Target, a SnoaL-like domain-containing protein from Actinomycetes: MSEFATPRAVFQRLIDGVTARRPDGLPQLYAEDAVVVHPFAHPASRLEGREALRAHFARLETLPVEMKARNVVVHQTADPEVIVAEFEYAGRNTETGRDFVVPNVFVMRVRGGRIVESRDYAHHQAFEEAMA

Starting binder, a nanobody (VHH): QLQLVETGGGLVKPGGSLRLSCVVSGFSVSFFNMAWVRQAPGKELEWVSTIKQFRGETYYEDSVRGRFTISTDNAKNTLYLQMSSLKPEDTAVYYCARVRKSKKSDEPIFNPWGQGTQVTVSS

Co-folded model of the target and the binder:
Amino acid sequence: MSEFATPRAVFQRLIDGVTARRPDGLPQLYAEDAVVVHPFAHPASRLEGREALRAHFARLETLPVEMKARNVVVHQTADPEVIVAEFEYAGRNTETGRDFVVPNVFVMRVRGGRIVESRDYAHHQAFEEAMA
Amino acid sequence: QLQLVETGGGLVKPGGSLRLSCVVSGFSVSFFNMAWVRQAPGKELEWVSTIKQFRGETYYEDSVRGRFTISTDNAKNTLYLQMSSLKPEDTAVYYCARVRKSKKSDEPIFNPWGQGTQVTVSS
Repeated sequence: MSEFATPRAVFQRLIDGVTARRPDGLPQLYAEDAVVVHPFAHPASRLEGREALRAHFARLETLPVEMKARNVVVHQTADPEVIVAEFEYAGRNTETGRDFVVPNVFVMRVRGGRIVESRDYAHHQAFEEAMA
Repeated sequence: QLQLVETGGGLVKPGGSLRLSCVVSGFSVSFFNMAWVRQAPGKELEWVSTIKQFRGETYYEDSVRGRFTISTDNAKNTLYLQMSSLKPEDTAVYYCARVRKSKKSDEPIFNPWGQGTQVTVSS
């Protein structure tokens, strides 16, 4: 993993890994003490550390979905460590055949080629409906 | 392969308590609504309780409200039903199930569900 990877490149690897359903390398995109929060979750959730993220990605691997990221727009902020990524997961629930679209906005800080903090504003109601 | 395995049933006197467990494999309980249903001998299936994970809400059939508590342990991928103040009319086979929406209505359906565990409340 390159310590010089840009925030955009790290974000791209994240969504590629999630949609390819290959979680093995995803925890390594994060700093060991990284913090990820989901402010729109109910209840709000907080993942502290790489091992919490490893468990999180393992759980996501079990979802019955085929999906792609689309409509990806990455905004570089004035802080070179910080990006705002707008995107959506679009796909199909493989158990029900139902199509879905789940919009997301991530605000993330990348330092030394790794995510050190992220606020993941996922549309949790759309996700709930996709899993129903 | 989706599998739900209920345990914790048994014979208990009226007024007693039991905790039912449902160990799930093949999917994470944290991403789905989960329920307990029961069937008494010679009767139709009866919904008992539902936990809605994304809403943080629990719901109970009227006859069990205040006596039963549904919960999950997401680290163990397990659903629980804590039953107290048990009555003879609680005698049934108890099943855990994942709650789904019908494609054609908002009516819930239960798929998959387990093999069940027998609860008998008798003097």

The site has a nonpolar patch made of target L60, L63, P64, F127 and M131, bordered by R59, E128, A132 and the stretch from E95 to R98. In the starting binder, F31 and F32 of CDR1 and F54 of CDR2 cover the patch, while R98 and R100 of CDR3 pair with target E95. Residues are numbered sequentially along each chain, not by an antibody scheme, and both chains have an R98. All structures and effects described here are computed rather than measured.

The first mutant carries F54L in CDR2, where the phenylalanine rests against target F127 and E128. The modelled interaction gets stronger, and the mutation is kept. Leucine touches the same residues. Binder F32 now also reaches target L63 and binder R55 reaches target Q125, although binder K101 loses its salt bridge to target E129. A smaller nonpolar side chain may let the neighbouring residues settle closer.

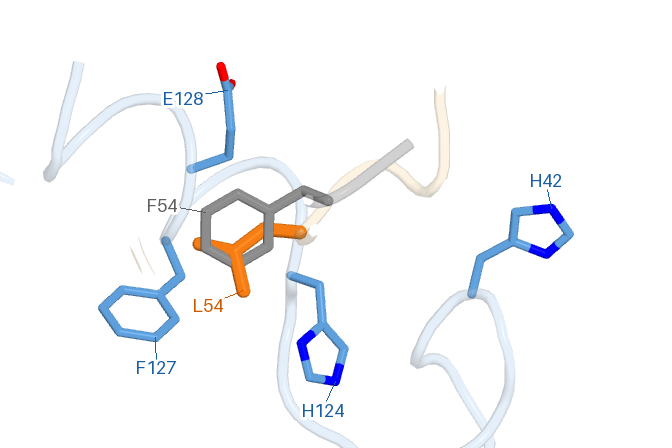
Binder F54L, with the old side chain in gray, the new one in orange and target H42, H124, F127 and E128 in blue. Each close-up shows one of several predicted models, with close polar atoms joined by dashes; the description keeps to bonds found in a majority of the models.

S30E replaces a CDR1 serine that only grazes target R59. The result is a stronger modelled interaction, so this becomes the best design so far. The glutamate forms a salt bridge with R59, probably because it has both the reach and the negative charge that serine lacks.

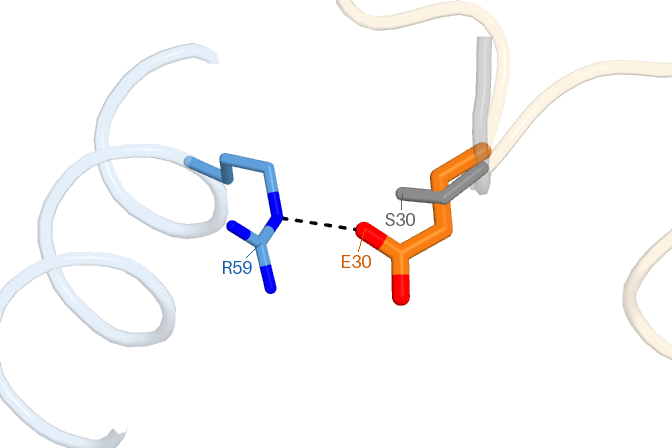
Binder S30E beside target R59.

L54S puts serine in place of the CDR2 leucine lying against target F127 and E128. The modelled interaction becomes much weaker, and leucine stays. Serine touches target H124 and hydrogen bonds to E128, but leaves F127. Binder R55 also stops packing against E128, and binder G56 loses a backbone hydrogen bond to target H42. The new polar contact seems a poor trade for covering an aromatic ring.

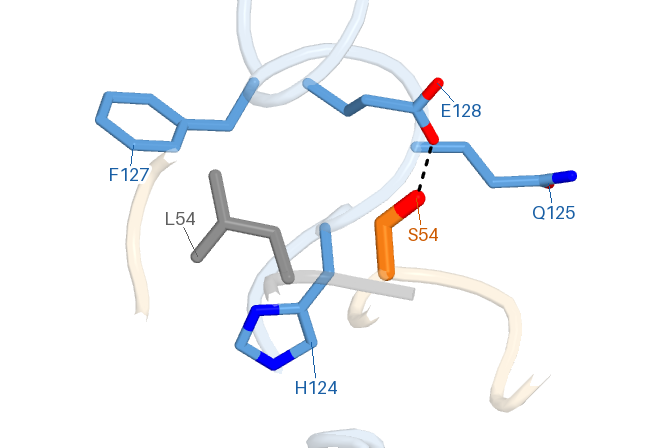
Binder L54S with target H124, Q125, F127 and E128.

The next mutant combines S28A in CDR1, E57Y in CDR2 and K101R in CDR3. Beforehand, S28 brushes target R59 and T62, E57 has no lasting contact, and K101 leans on target A132. Together they strengthen the modelled interaction, and all three are carried forward. A28 rests against R59, Y57 stays free of the target, and R101 touches both A132 and target R98, despite the latter's like charge. Binder K52 gains a salt bridge to target E128. The added packing and charge pairing may both help, but no single mutation can be credited.

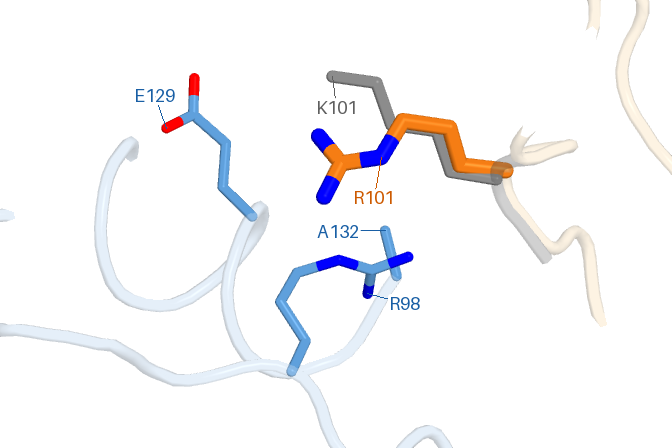
Binder K101R with target R98, E129 and A132.

A28D and N33K in CDR1 come together with L54W in CDR2. A28 lies against target R59, N33 hydrogen bonds to target E128, and L54 covers F127 and E128. The modelled interaction is far weaker, and none is kept. The mutant cannot be placed reliably on the target, so its contacts are unknown. Losing the asparagine's hydrogen bond or crowding position 54 with tryptophan could be responsible.

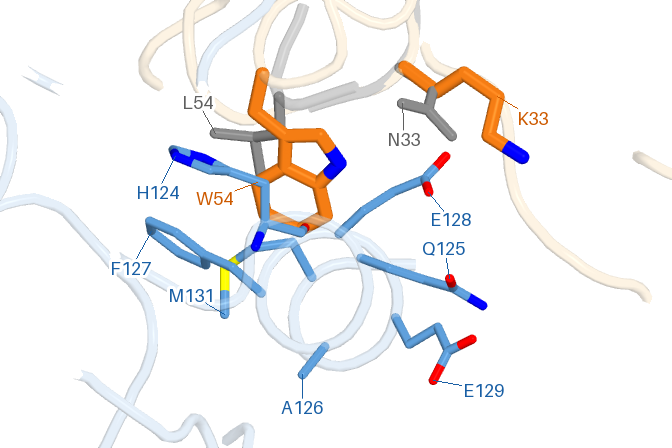
Binder L54W and N33K, laid onto the earlier design's pose, with target H124 to E129 and M131.

F31M, F32I and L54F change the nonpolar residues of CDR1 and CDR2. F31 sits among target R59, L60, L63 and F127, F32 against L63, P64 and M131, and L54 against F127 and E128. This set greatly weakens the modelled interaction and is dropped. No dependable binding geometry emerges. All the replacements are still hydrophobic, which suggests that shape matters on this patch, though their effects cannot be separated.

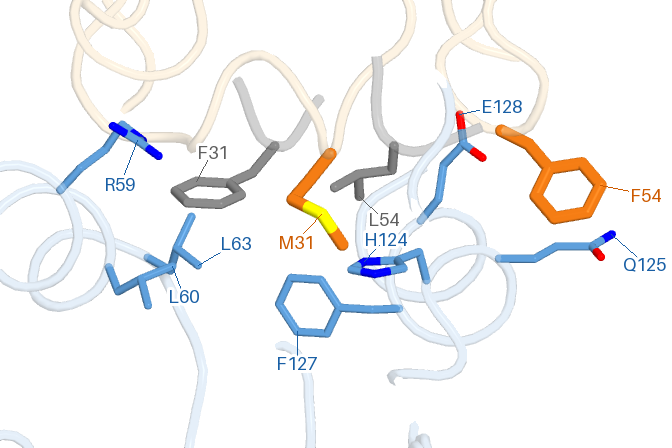
Binder F31M and L54F with target residues including R59, L60, L63, F127 and E128.

F32W enlarges the CDR1 ring that meets target L63, P64 and M131. The modelled interaction weakens, so phenylalanine remains. Tryptophan keeps P64 and M131 but loses L63, perhaps because the larger ring cannot sit in the same orientation.

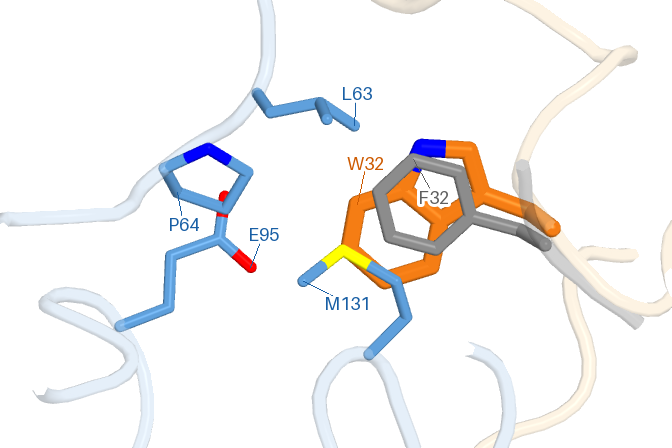
Binder F32W with target L63, P64, E95 and M131.

R55Q removes the charge from a CDR2 arginine that lies along target Q125 and E128 and forms a salt bridge with the latter. Compared with the best design so far, the modelled interaction is weaker, and arginine is retained. Glutamine touches the same residues but offers E128 only a hydrogen bond, so the lost charge pairing is the likely cost.

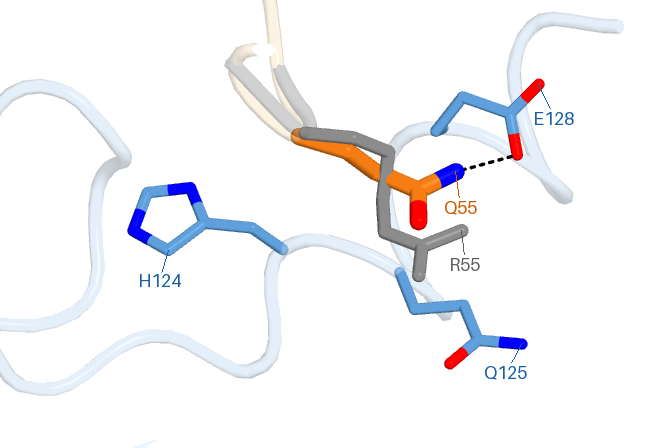
Binder R55Q with target H124, Q125 and E128.

F31Y adds a hydroxyl to the CDR1 ring set among target R59, L60, L63 and F127. The strength of the modelled interaction is essentially unchanged, and the design keeps F31. Tyrosine makes the same contacts, suggesting that the ring does the work and the hydroxyl is simply tolerated.

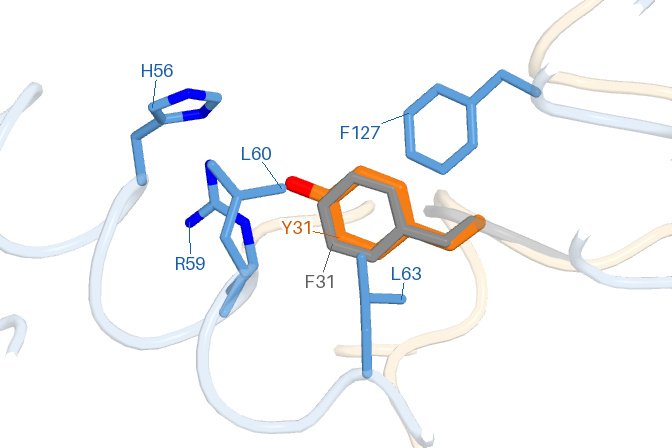
Binder F31Y with target H56, R59, L60, L63 and F127.

In the binder's CDR3, R98I replaces an arginine that forms a salt bridge with target E95. A much weaker modelled interaction follows, and the mutation is discarded. The prediction gives no trustworthy arrangement of the complex. Isoleucine is short, branched and uncharged, so it probably removes an anchoring charge pair, and it may also disturb the base of the loop.

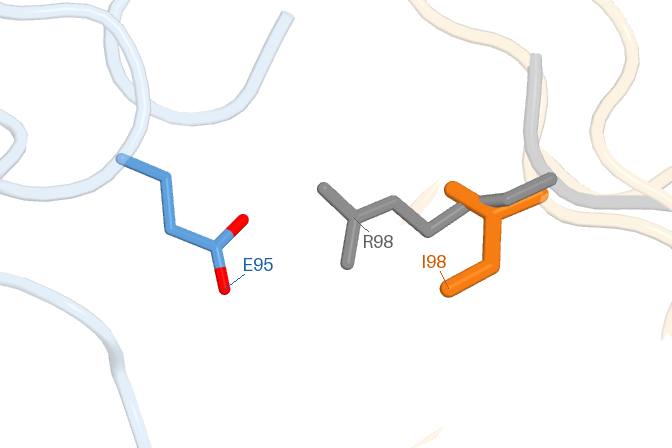
Binder R98I beside target E95.

R100L replaces the other CDR3 arginine paired with target E95. Here the modelled interaction gets stronger, and the mutant becomes the best design so far. Leucine settles against target A132, while binder K103 now touches target G97 and hydrogen bonds to its backbone. With binder R98 still paired to E95, the charge at position 100 appears dispensable, and a compact nonpolar residue may seat the loop better.

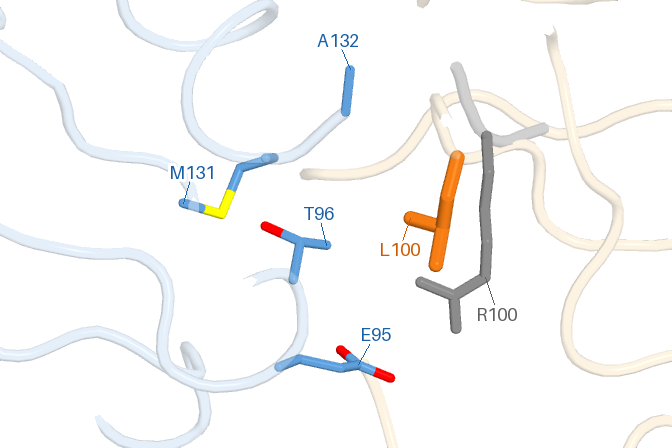
Binder R100L with target E95, T96, M131 and A132.

R55L and G56D in CDR2 are combined with R101D in CDR3. At this point R55 lies along target Q125 and E128, and G56 skims target H42. R101 touches target A132 and makes a backbone hydrogen bond to target R98. The modelled interaction weakens sharply, and the set is left behind. With no reliable placement, there are no new contacts to read. Trading positive for negative charge near target E128 and E129 is a plausible cause, as is losing the flexibility of glycine.

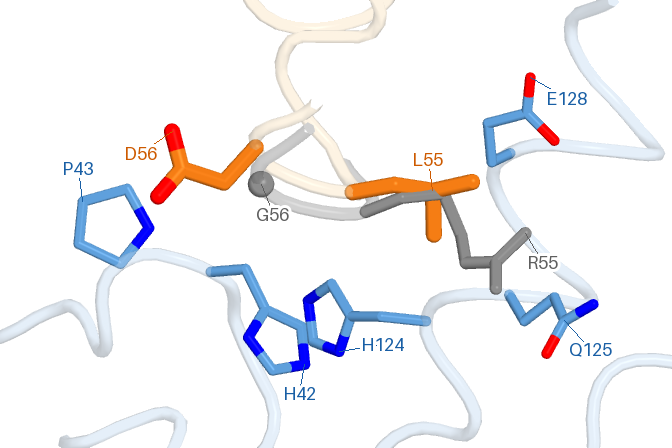
Binder R55L and G56D with target H42, P43, H124, Q125 and E128.

L54T swaps the CDR2 leucine on target F127 and E128 for threonine. This makes the modelled interaction far weaker, so leucine stays. Threonine touches only E128, and binder R55 no longer packs against that residue. As with serine, a short polar side chain seems unable to reach F127.

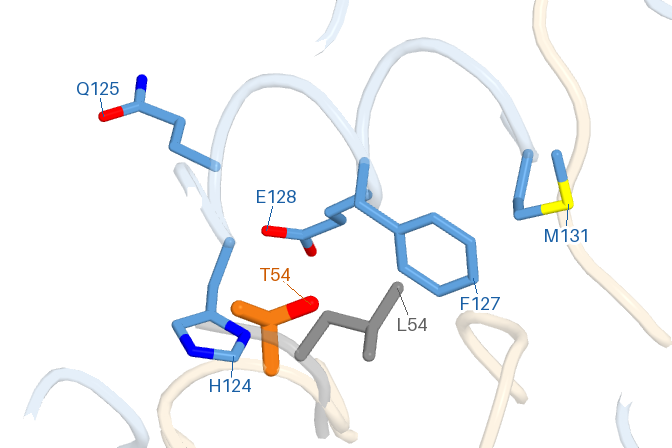
Binder L54T with target H124, Q125, F127, E128 and M131.

Another mutant joins F31Y in CDR1 to L100F and F110R in CDR3. F31 contacts target R59, L60, L63 and F127, L100 rests on target A132, and F110 has no stable partner on the target. The modelled interaction comes out much weaker, and none is adopted. Y31 keeps the ring's contacts, F100 shifts to target T96, R110 stays clear of the target, and binder K103 loses its hold on target G97. Since F31Y alone is neutral, the CDR3 mutations are the likelier cause, perhaps by reshaping the loop.

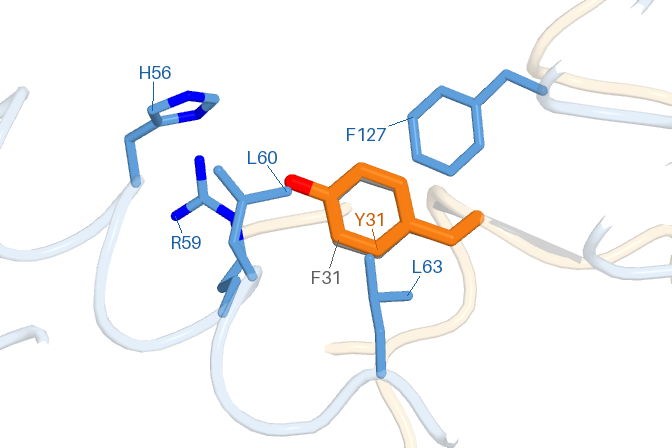
Binder F31Y in the combined mutant, with target H56, R59, L60, L63 and F127.

R101F replaces the CDR3 arginine that touches target A132 and makes a backbone hydrogen bond to target R98, close to that residue's positive charge. The modelled interaction gets weaker, and arginine remains. Phenylalanine keeps only the A132 contact. Losing the hydrogen bond apparently outweighs any relief from separating like charges.

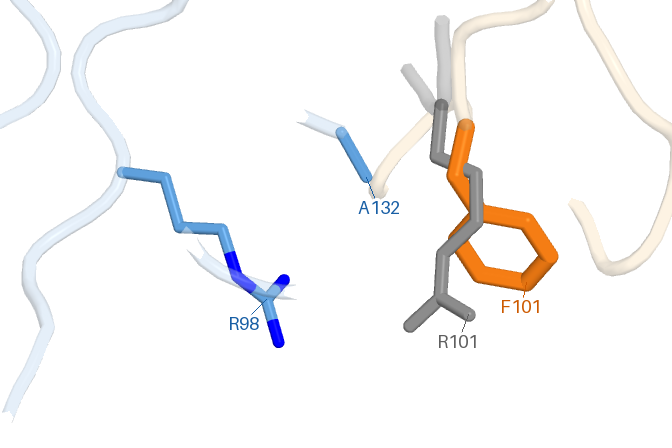
Binder R101F with target R98 and A132.

S102W puts a large ring on CDR3 where serine makes only glancing contact with target R98. The mutant has a weaker modelled interaction and is not kept. Tryptophan hardly engages R98 either, and binder R101 loses its backbone hydrogen bond to that residue. The bulk probably shifts the loop without adding useful packing.

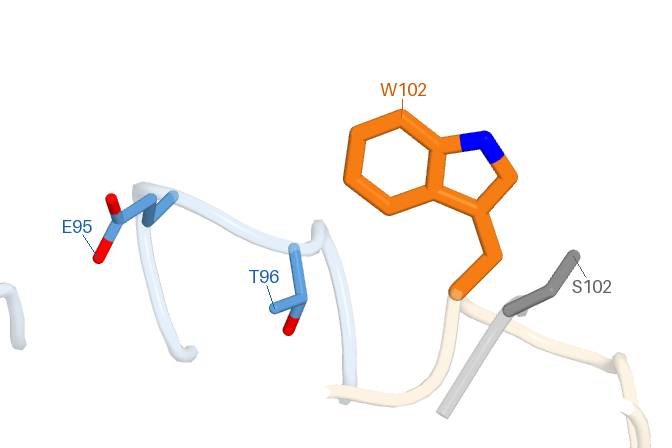
Binder S102W with target E95 and T96.

L54K brings a positive charge to the CDR2 position that covers target F127 and E128. The modelled interaction is much weaker, and the design keeps leucine. The binder has no well-defined position in the predicted complex. Although lysine could in principle pair with E128, a charged group is probably a poor substitute for nonpolar contact with F127.

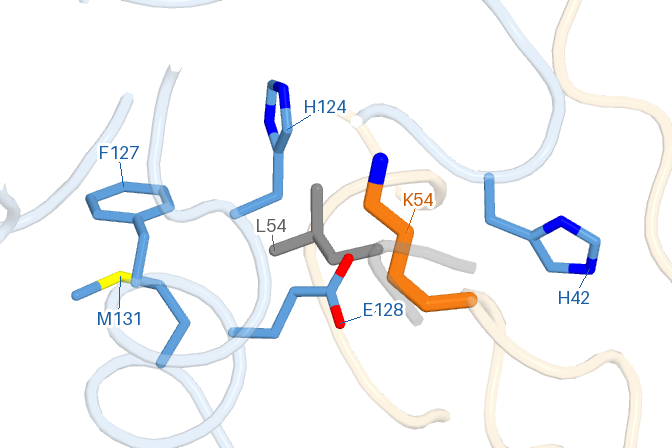
Binder L54K with target H42, H124, F127, E128 and M131.

L100H, R101Y and D106K all fall in CDR3. L100 and R101 touch target A132, R101 makes its backbone hydrogen bond to target R98, and D106 just brushes that arginine. The combination weakens the modelled interaction and is set aside. H100 touches A132 and hydrogen bonds to the backbone of target M131, Y101 keeps the backbone bond but leaves A132, and K106 finds no steady partner. Binder K103 loses target G97. The lost contacts may outweigh the new bond, though the cause cannot be assigned to one mutation.

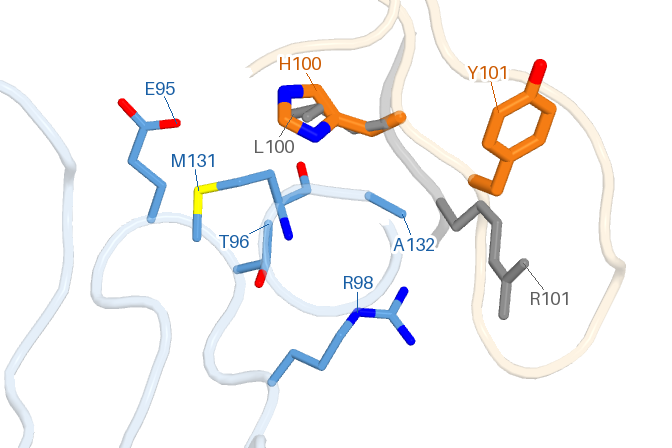
Binder L100H and R101Y with target E95, T96, R98, M131 and A132.

The best design overall carries S28A, S30E, F54L, E57Y, R100L and K101R. Its modelled interaction is far stronger than that of the starting nanobody, and its interface is predicted with confidence.

Final sequence: QLQLVETGGGLVKPGGSLRLSCVVSGFAVEFFNMAWVRQAPGKELEWVSTIKQLRGYTYYEDSVRGRFTISTDNAKNTLYLQMSSLKPEDTAVYYCARVLRSKKSDEPIFNPWGQGTQVTVSS

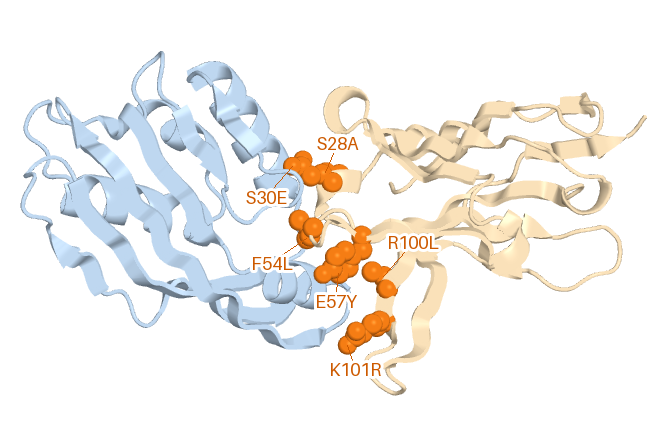
The whole final complex, with the target in pale blue, the binder in pale orange and the side chains that differ from the start as orange spheres.

The predictions favour a binder that covers the target's nonpolar patch with side chains of closely matched size. That means phenylalanine or tyrosine at binder position 31, phenylalanine rather than tryptophan at 32, and leucine at 54 against target F127. Around the patch they favour complementary polar groups: binder E30 for target R59, binder R98 for target E95, and binder N33 and R55 beside target E128, although N33 is never tested alone. In CDR3 they favour leucine at 100 against target A132 and arginine at 101, in a loop that preserves the hydrogen bonds from binder R101 to target R98 and from binder K103 to target G97.

The changes to avoid, by the same predictions, are short polar, charged or aromatic residues at binder position 54, loss of the arginines at binder 55 and 98, and bulky rings at binder 100 to 102.